# Mutating a minibinder against ribosomal silencing factor RsfS

The target was ribosomal silencing factor RsfS from Actinomycetota.

Target sequence: MSGEEPAVRHSPGRSGEEITREMAETAAGAANAMFGRETTLIDLRGLVSYADYFVVTSAETDRQTRRIAEEVIDRMAEKGYRPRSRRVDGESPWISLDYLDVVVHIFTDEARDYYRLESLWRSAPQERWEG

Starting binder sequence: SPEEELTEEEEEALVEAFVEALREGPEIAIRLADALARIIRRRAEEIEDDELYAYRMNVLEEAIGEAIRRVRQ

Predicted structure:
Amino acid sequence: MSGEEPAVRHSPGRSGEEITREMAETAAGAANAMFGRETTLIDLRGLVSYADYFVVTSAETDRQTRRIAEEVIDRMAEKGYRPRSRRVDGESPWISLDYLDVVVHIFTDEARDYYRLESLWRSAPQERWEG
Amino acid sequence: SPEEELTEEEEEALVEAFVEALREGPEIAIRLADALARIIRRRAEEIEDDELYAYRMNVLEEAIGEAIRRVRQ
């Protein structure tokens, strides 16, 4: 019986929380890479059971929201993550990408201010993502 | 399918439910959103219909957003 595998290289117990955090960070980074504005992670754990994180970002135009969505999809796919549902509307002021434990909300700046979806979740930890 | 989509009156009723929930407290609205999202996911898994899932989640999200806007005034 050998337990000599290094724990660092074999973190076989990557928790679901570590995985969903990685998903949220990957999506947020992709949004920033495509010039998402005020990209924010909202930690929903403890408030709801259907998702662990929202990632919220915005852009000036419907065209740019679509470009952000496409970049998020591409980067998530590189890490092996696929959305449960993929509704990308190039003329939509609000795109959602649903990865079950992580939901990515991509708004035009105008729609973000109009809806203020984040305010429902103001009791949840929210962090501006700079990476 | 028309049977699978909400009418404008049904969408408005959903918005009004969230307005009422928000006025009771944000915790009530959060619980309502969680319950509805879980129902939508369970049903979508049962019928394996990704488009209906996306449609229903979008309607839910828009109703929440519109309710927040109305209560804000």

All structures and outcomes here were computed, with nothing measured in the lab.

## V15I

In this model, V15I appeared to improve binding over the starting design, and the variant became the parent for the next mutations. Neither valine nor isoleucine at this helix 1 position made steady contact with the target, so the interface did not explain the gain.

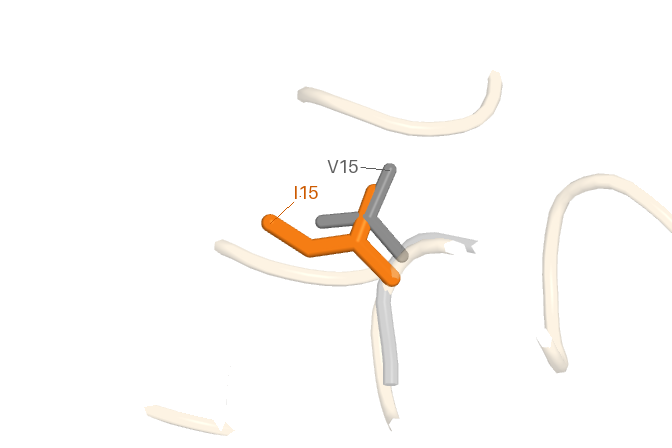
V15I, with no target residue close enough to draw; close-ups show old side chains in gray, new ones in orange and target residues in blue. Throughout, dashed lines are the polar contacts of just the one model drawn; the text follows the consensus of the predictions, so the two can differ.

## A54T and R69H

With A54T and R69H, the binder was predicted to hold the target more tightly, and both were carried forward. On helix 3, A54 had only grazed the target's S85, whereas threonine packed against it and added a hydrogen bond. H69 kept the arginine's packing on the target's Y114 but hydrogen-bonded to that residue's backbone. Either mutation could have been responsible.

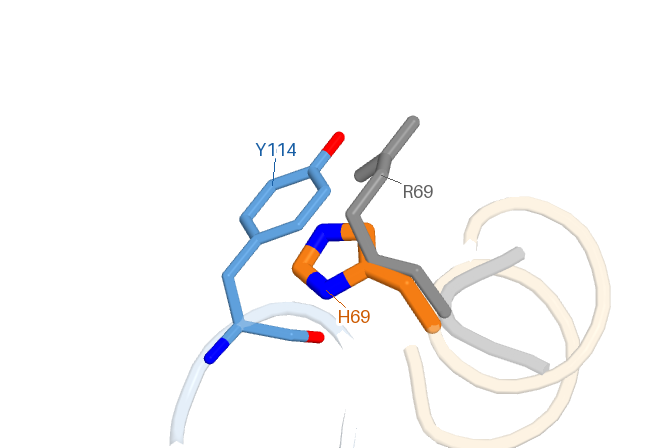
R69H beside the target's Y114.

## H69Y and R72A

Placed in the parent, H69Y and R72A seemed unfavorable to predicted binding and were dropped. Tyrosine still packed on the target's Y114 but lacked the backbone hydrogen bond. Alanine relieved a like-charge pairing with the target's R116, yet gave up most of the packing there, which may have mattered more. The binder's R41 also lost its salt bridge to the target's D98.

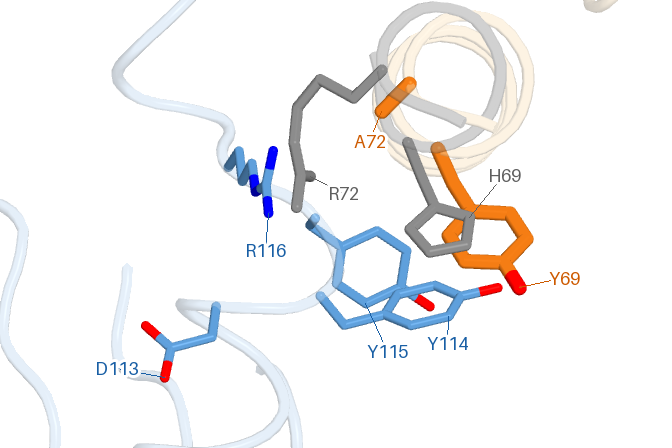
R72A and H69Y with target residues D113, Y114, Y115 and R116.

## R38G and I64E

The R38G and I64E variant was predicted to be a far weaker binder than the parent, and no reliable complex emerged. R38 had only brushed the target's S49 and Y50, and I64 its L117 and L120. Glycine may have destabilized helix 2, or glutamate may have been unwelcome beside those leucines.

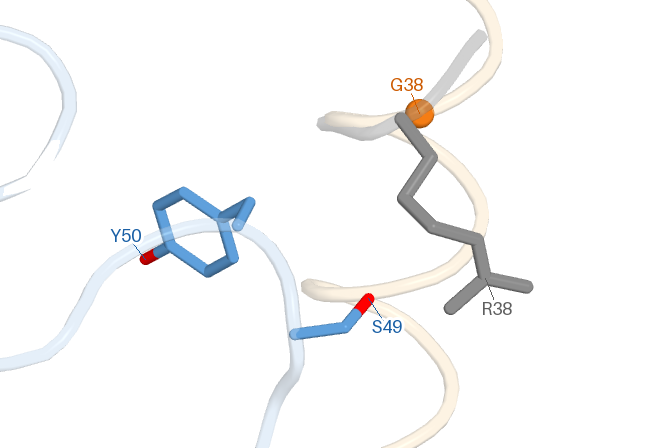
R38G on the parent's pose, near the target's S49 and Y50.

## P2D, A37V, N58G and E62F

Swapped into the parent, P2D, A37V, N58G and E62F boosted predicted binding, giving a new parent. Position 2 stayed clear of the target, valine packed on the target's Y50 as alanine had, and G58 gave up most of the contact with its R87. F62 traded the glutamate's salt bridge to R87 and packing on W94 for packing on the target's Y115.

Elsewhere, the binder's R72 gained a hydrogen bond to the target's D113 backbone, while the binder's E61 stopped packing on H105. The new aromatic contact was a plausible source of the gain, but no mutation was isolated.

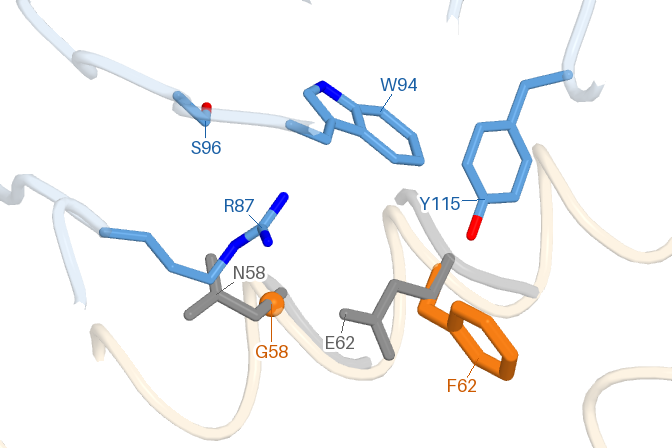
E62F and N58G with the target's R87, W94, S96 and Y115.

## V37M, D50S, E66Q and I68V

In the model, V37M, D50S, E66Q and I68V left the binder worse at binding, so the parent stayed. M37 and Q66 preserved the contacts with the target's Y50 and Y114, respectively. Serine, being uncharged, lost D50's salt bridge to the target's R84, and the shorter V68 made only glancing contacts where isoleucine had packed on R116 and L117. These losses were the likelier causes.

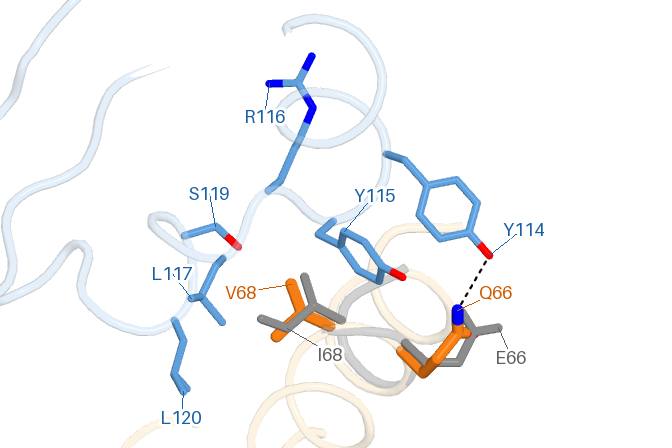
I68V and E66Q beside the target's Y114 to L117, S119 and L120.

## D34E

With D34E, the binder was predicted to bind about as tightly as the parent, which was retained. Either acid on helix 2 packed on the target's V48 and Y50 and hydrogen-bonded to S49, including its backbone, so the site seemed to have room for the longer chain. The binder's R31 gained a hydrogen bond to the target's L47 backbone and E61 regained H105, without clear benefit.

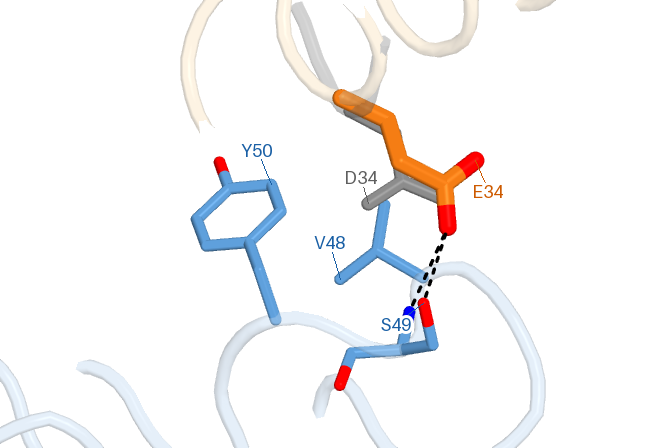
D34E against the target's V48, S49 and Y50.

## E27D and E45D

E27D and E45D seemed inconsequential for predicted binding and were not kept. Neither glutamate, both on helix 2, had steady target contact. D27 had none either, while D45 formed a salt bridge with the target's R84, perhaps redundant with the one from the binder's D50.

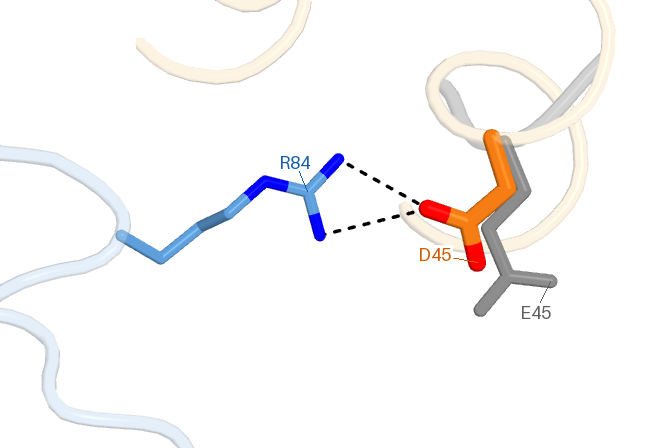
E45D near the target's R84.

## P26D

The P26D variant was a much weaker binder in the prediction. Proline, at the start of helix 2, had lain lightly against the target's L120, and aspartate made no steady contact. The binder shifted, its E61 losing a salt bridge to the target's R87 and its R72 losing hydrogen bonds to the D113 and Y114 backbone. Proline may have shaped the helix start, or a charge may have been ill suited to the neighboring leucine.

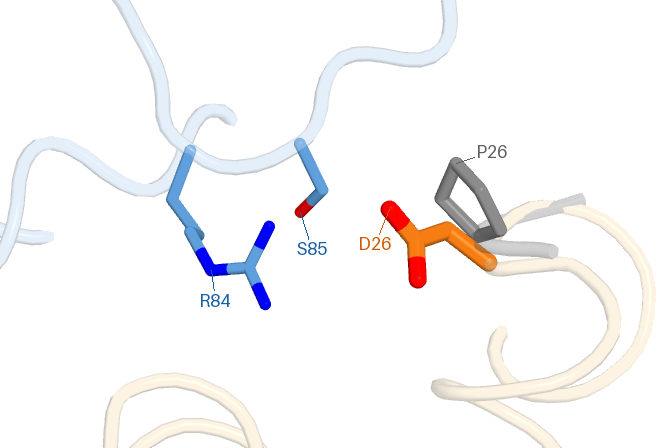
P26D with the target's R84 and S85, the parent overlaid on the variant's pose.

## E24Q

Introduced into the parent, E24Q barely altered predicted binding and was set aside. This helix 1 position had no steady target contact before or after. The binder's Y53 stopped packing on the target's D98 and R72 again lost its backbone hydrogen bonds, suggesting that these contacts were dispensable.

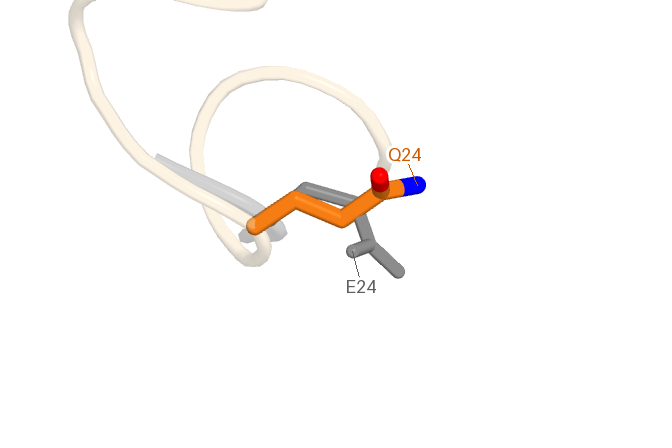
E24Q, with no target residue near enough to draw.

## P26D and D34E

In this model, P26D with D34E appeared to leave binding far worse, with no dependable placement on the target. D34E alone had preserved the contacts with the target's V48, S49 and Y50 at no apparent cost. P26D, near L120, had been damaging alone and was the probable cause.

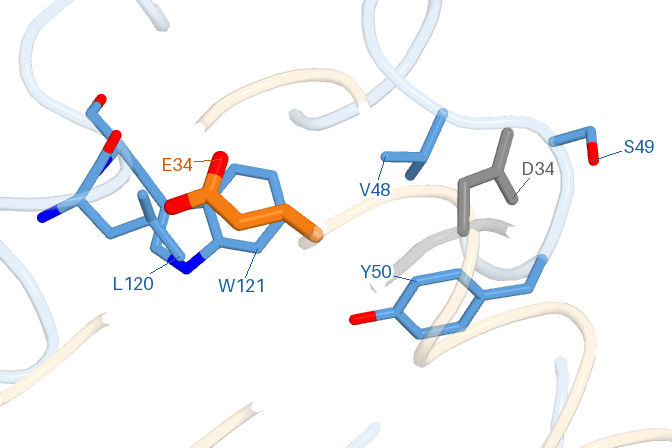
D34E on the parent's pose, with the target's V48, S49, Y50, L120 and W121.

## F62E and G65D

With F62E and G65D, binding was predicted to be far looser, and the model found no convincing complex. F62 had packed on the target's Y115, and G65, also on helix 3, had just reached W94 and Y115. Earlier parents had accommodated E62, so suspicion fell on G65D, which would push a charged side chain toward aromatic rings where glycine had none.

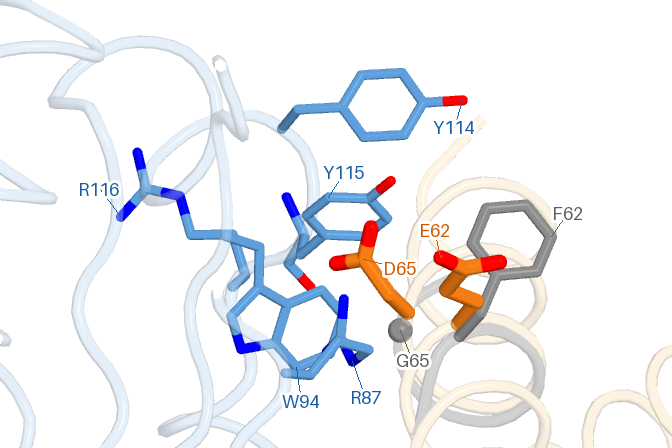
G65D and F62E on the parent's pose, near the target's R87, W94, Y114, Y115 and R116.

## D34Y, R41K, E61D and E66I

Together, D34Y, R41K, E61D and E66I seemed highly unfavorable to predicted binding, leaving the binder's position uncertain. In the parent, D34 had hydrogen-bonded to the target's S49 and E66 to its Y114. R41 had bonded to the target's Y50 and L100 backbone and paired with D98, while E61 had engaged R87, S96 and W94. Lysine and aspartate kept the charges but had less reach, tyrosine added bulk, and isoleucine had no polar group. The damage could not be assigned to any one.

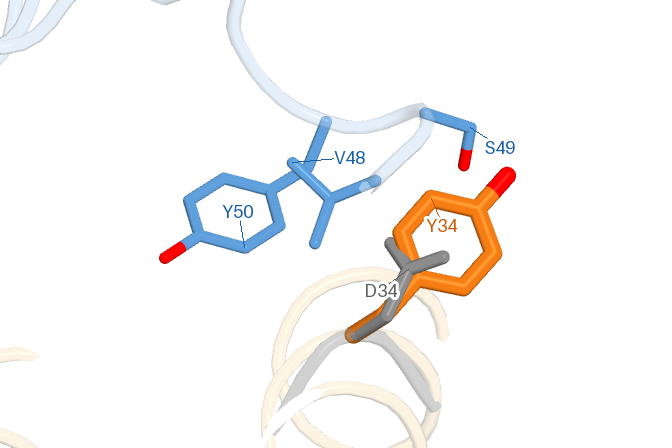
D34Y on the parent's pose, by the target's V48, S49 and Y50.

## R38Y, E61R, G65A and H69T

The R38Y, E61R, G65A and H69T variant was computed to be a far weaker binder, without a trustworthy pose. E61R put a positive charge where glutamate had paired with the target's R87, and G65A may have crowded W94 and Y115. The other mutations replaced hydrogen-bond partners of the target's S49 and Y114. Charge repulsion was an attractive explanation, but was not tested alone.

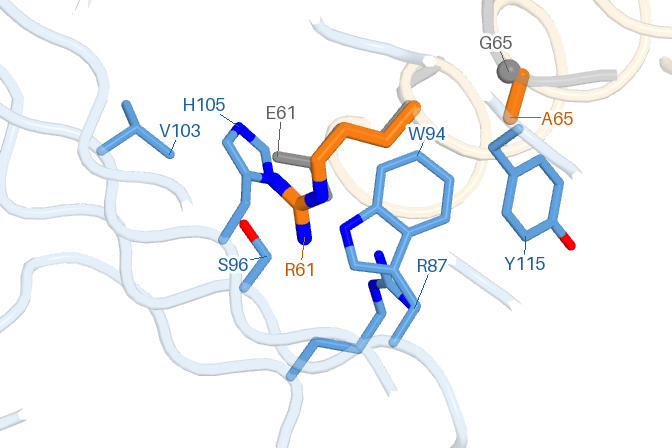
E61R and G65A on the parent's pose, among the target's R87, W94, S96, V103, H105 and Y115.

## P26E, A29S, R38N and R41I

Swapped in together, P26E, A29S, R38N and R41I severely impaired predicted binding, and no credible complex formed. The first two put polar groups where the parent had skimmed the target's L120. N38 might not have reached the target's S49, and isoleucine could supply neither R41's hydrogen bonds nor its salt bridge to D98. Any of these could have contributed.

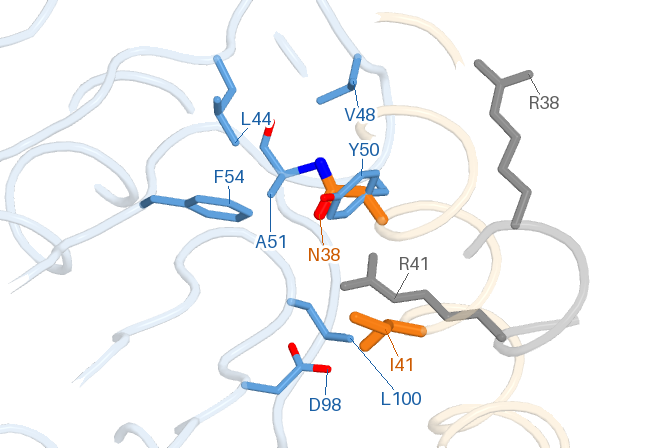
R41I and R38N on the parent's pose, with target residues including V48, Y50, D98 and L100.

## E45D

In the model, E45D alone appeared to leave binding no better or worse, and it was not adopted. Aspartate again reached the target's R84, where glutamate had made no steady contact. An exposed salt bridge may gain little over hydration by water.

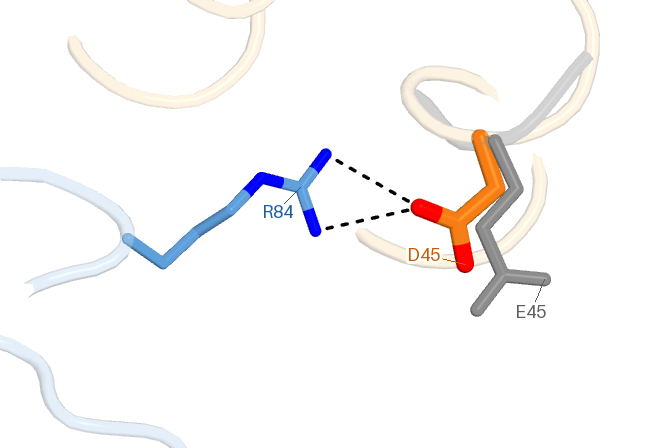
E45D and the target's R84.

## E11K and D34E

With E11K and D34E, the binder was predicted to bind much like the parent, which stayed. The charge reversal on helix 1 was away from the interface, and E34 again kept the contacts with the target's V48, S49 and Y50. The binder's R31 reached the L47 backbone, while R41 lost its salt bridge to the target's D98, evidently at little net cost.

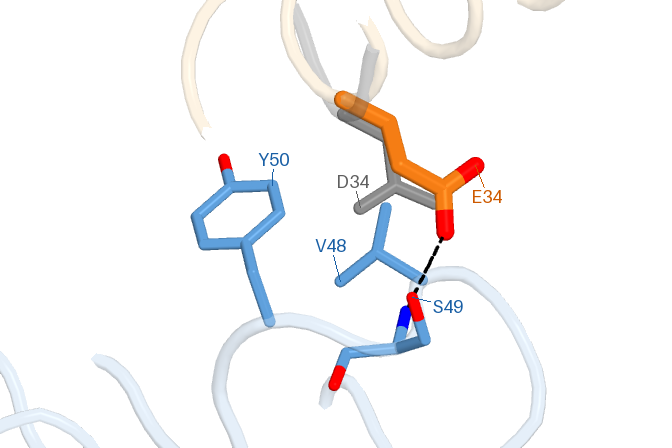
D34E beside the target's V48, S49 and Y50.

## D49S

D49S seemed to make little difference to predicted binding and was not retained. Neither residue, in the binder's loop before helix 3, made steady contact with the target.

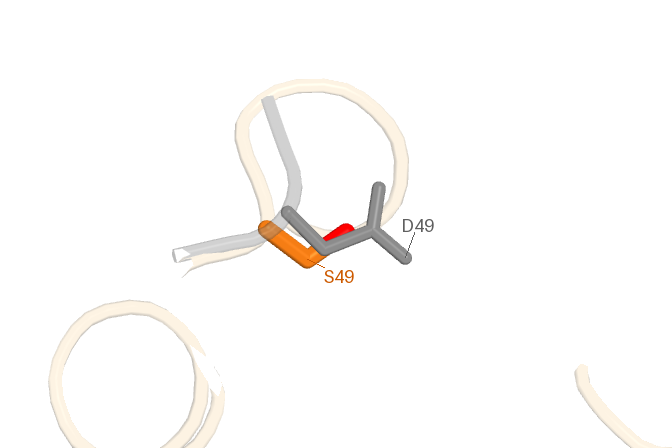
D49S, with no target residue within drawing distance.

## R41E

The R41E variant was predicted to be a far weaker binder and could not be placed reliably. Despite lying near the target's positive R9, arginine had packed on Y50 and L100, hydrogen-bonded to their backbone and paired with D98. Glutamate could not donate those hydrogen bonds and would face another acid, which probably explained the loss.

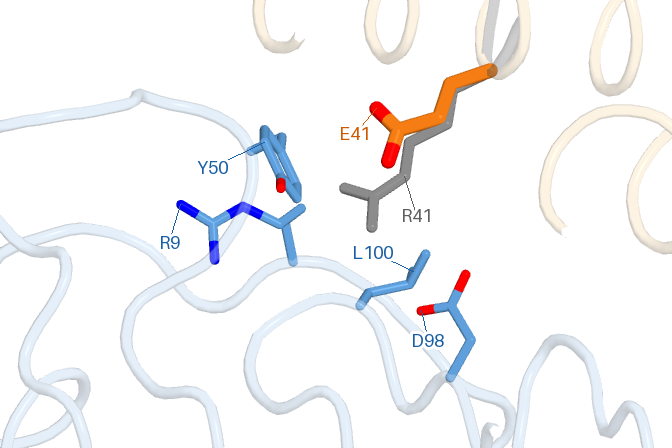
R41E on the parent's pose, with the target's R9, Y50, D98 and L100.

## The final design

The best design carried P2D, V15I, A37V, A54T, N58G, E62F and R69H. It was predicted to bind far better than the start, with a confidently modelled interface.

Final binder sequence: SDEEELTEEEEEALIEAFVEALREGPEIAIRLADALVRIIRRRAEEIEDDELYTYRMGVLEFAIGEAIHRVRQ

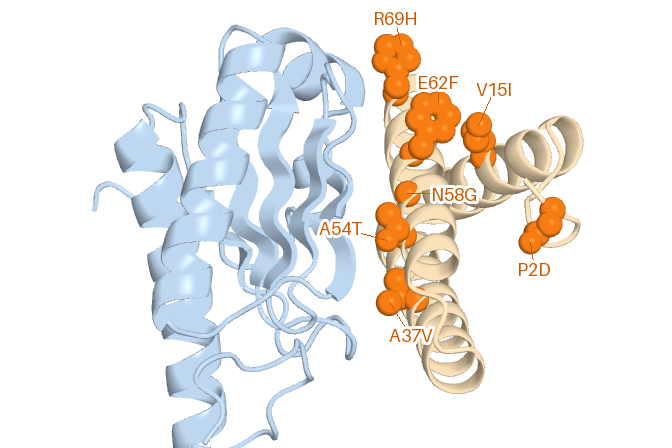
The final complex, with the target in pale blue, the binder in pale orange and side chains differing from the start as orange spheres.

## What the target wants from a binder

On helix 2, the predictions favored arginine at 41, reaching the target's Y50, L100 and D98, and either acid at 34 against its V48 to Y50 loop. They favored keeping P26, and the best design also placed nonpolar I30 on the target's L120 and W121, V37 on Y50, and R38 within hydrogen-bonding reach of S49.

On helix 3, the evidence came from grouped mutations and retained contacts. The favored arrangement set acids at 50 and 61 against the target's R84 and R87, with Y53 and T54 along the strand around S85. It put an aromatic ring at 62 on Y115, hydrogen-bonding E66 and H69 on Y114, and I68 and R72 packed against R116.

The predictions argued most directly against an acid at 26 or 41. More tentatively, they disfavored charge at 64, any side chain at 65, a positive residue at 61, and trimming 68 or 72. An extra salt bridge to the target's R84 brought no predicted gain, nor did most mutations away from the interface, V15I being the unexplained exception.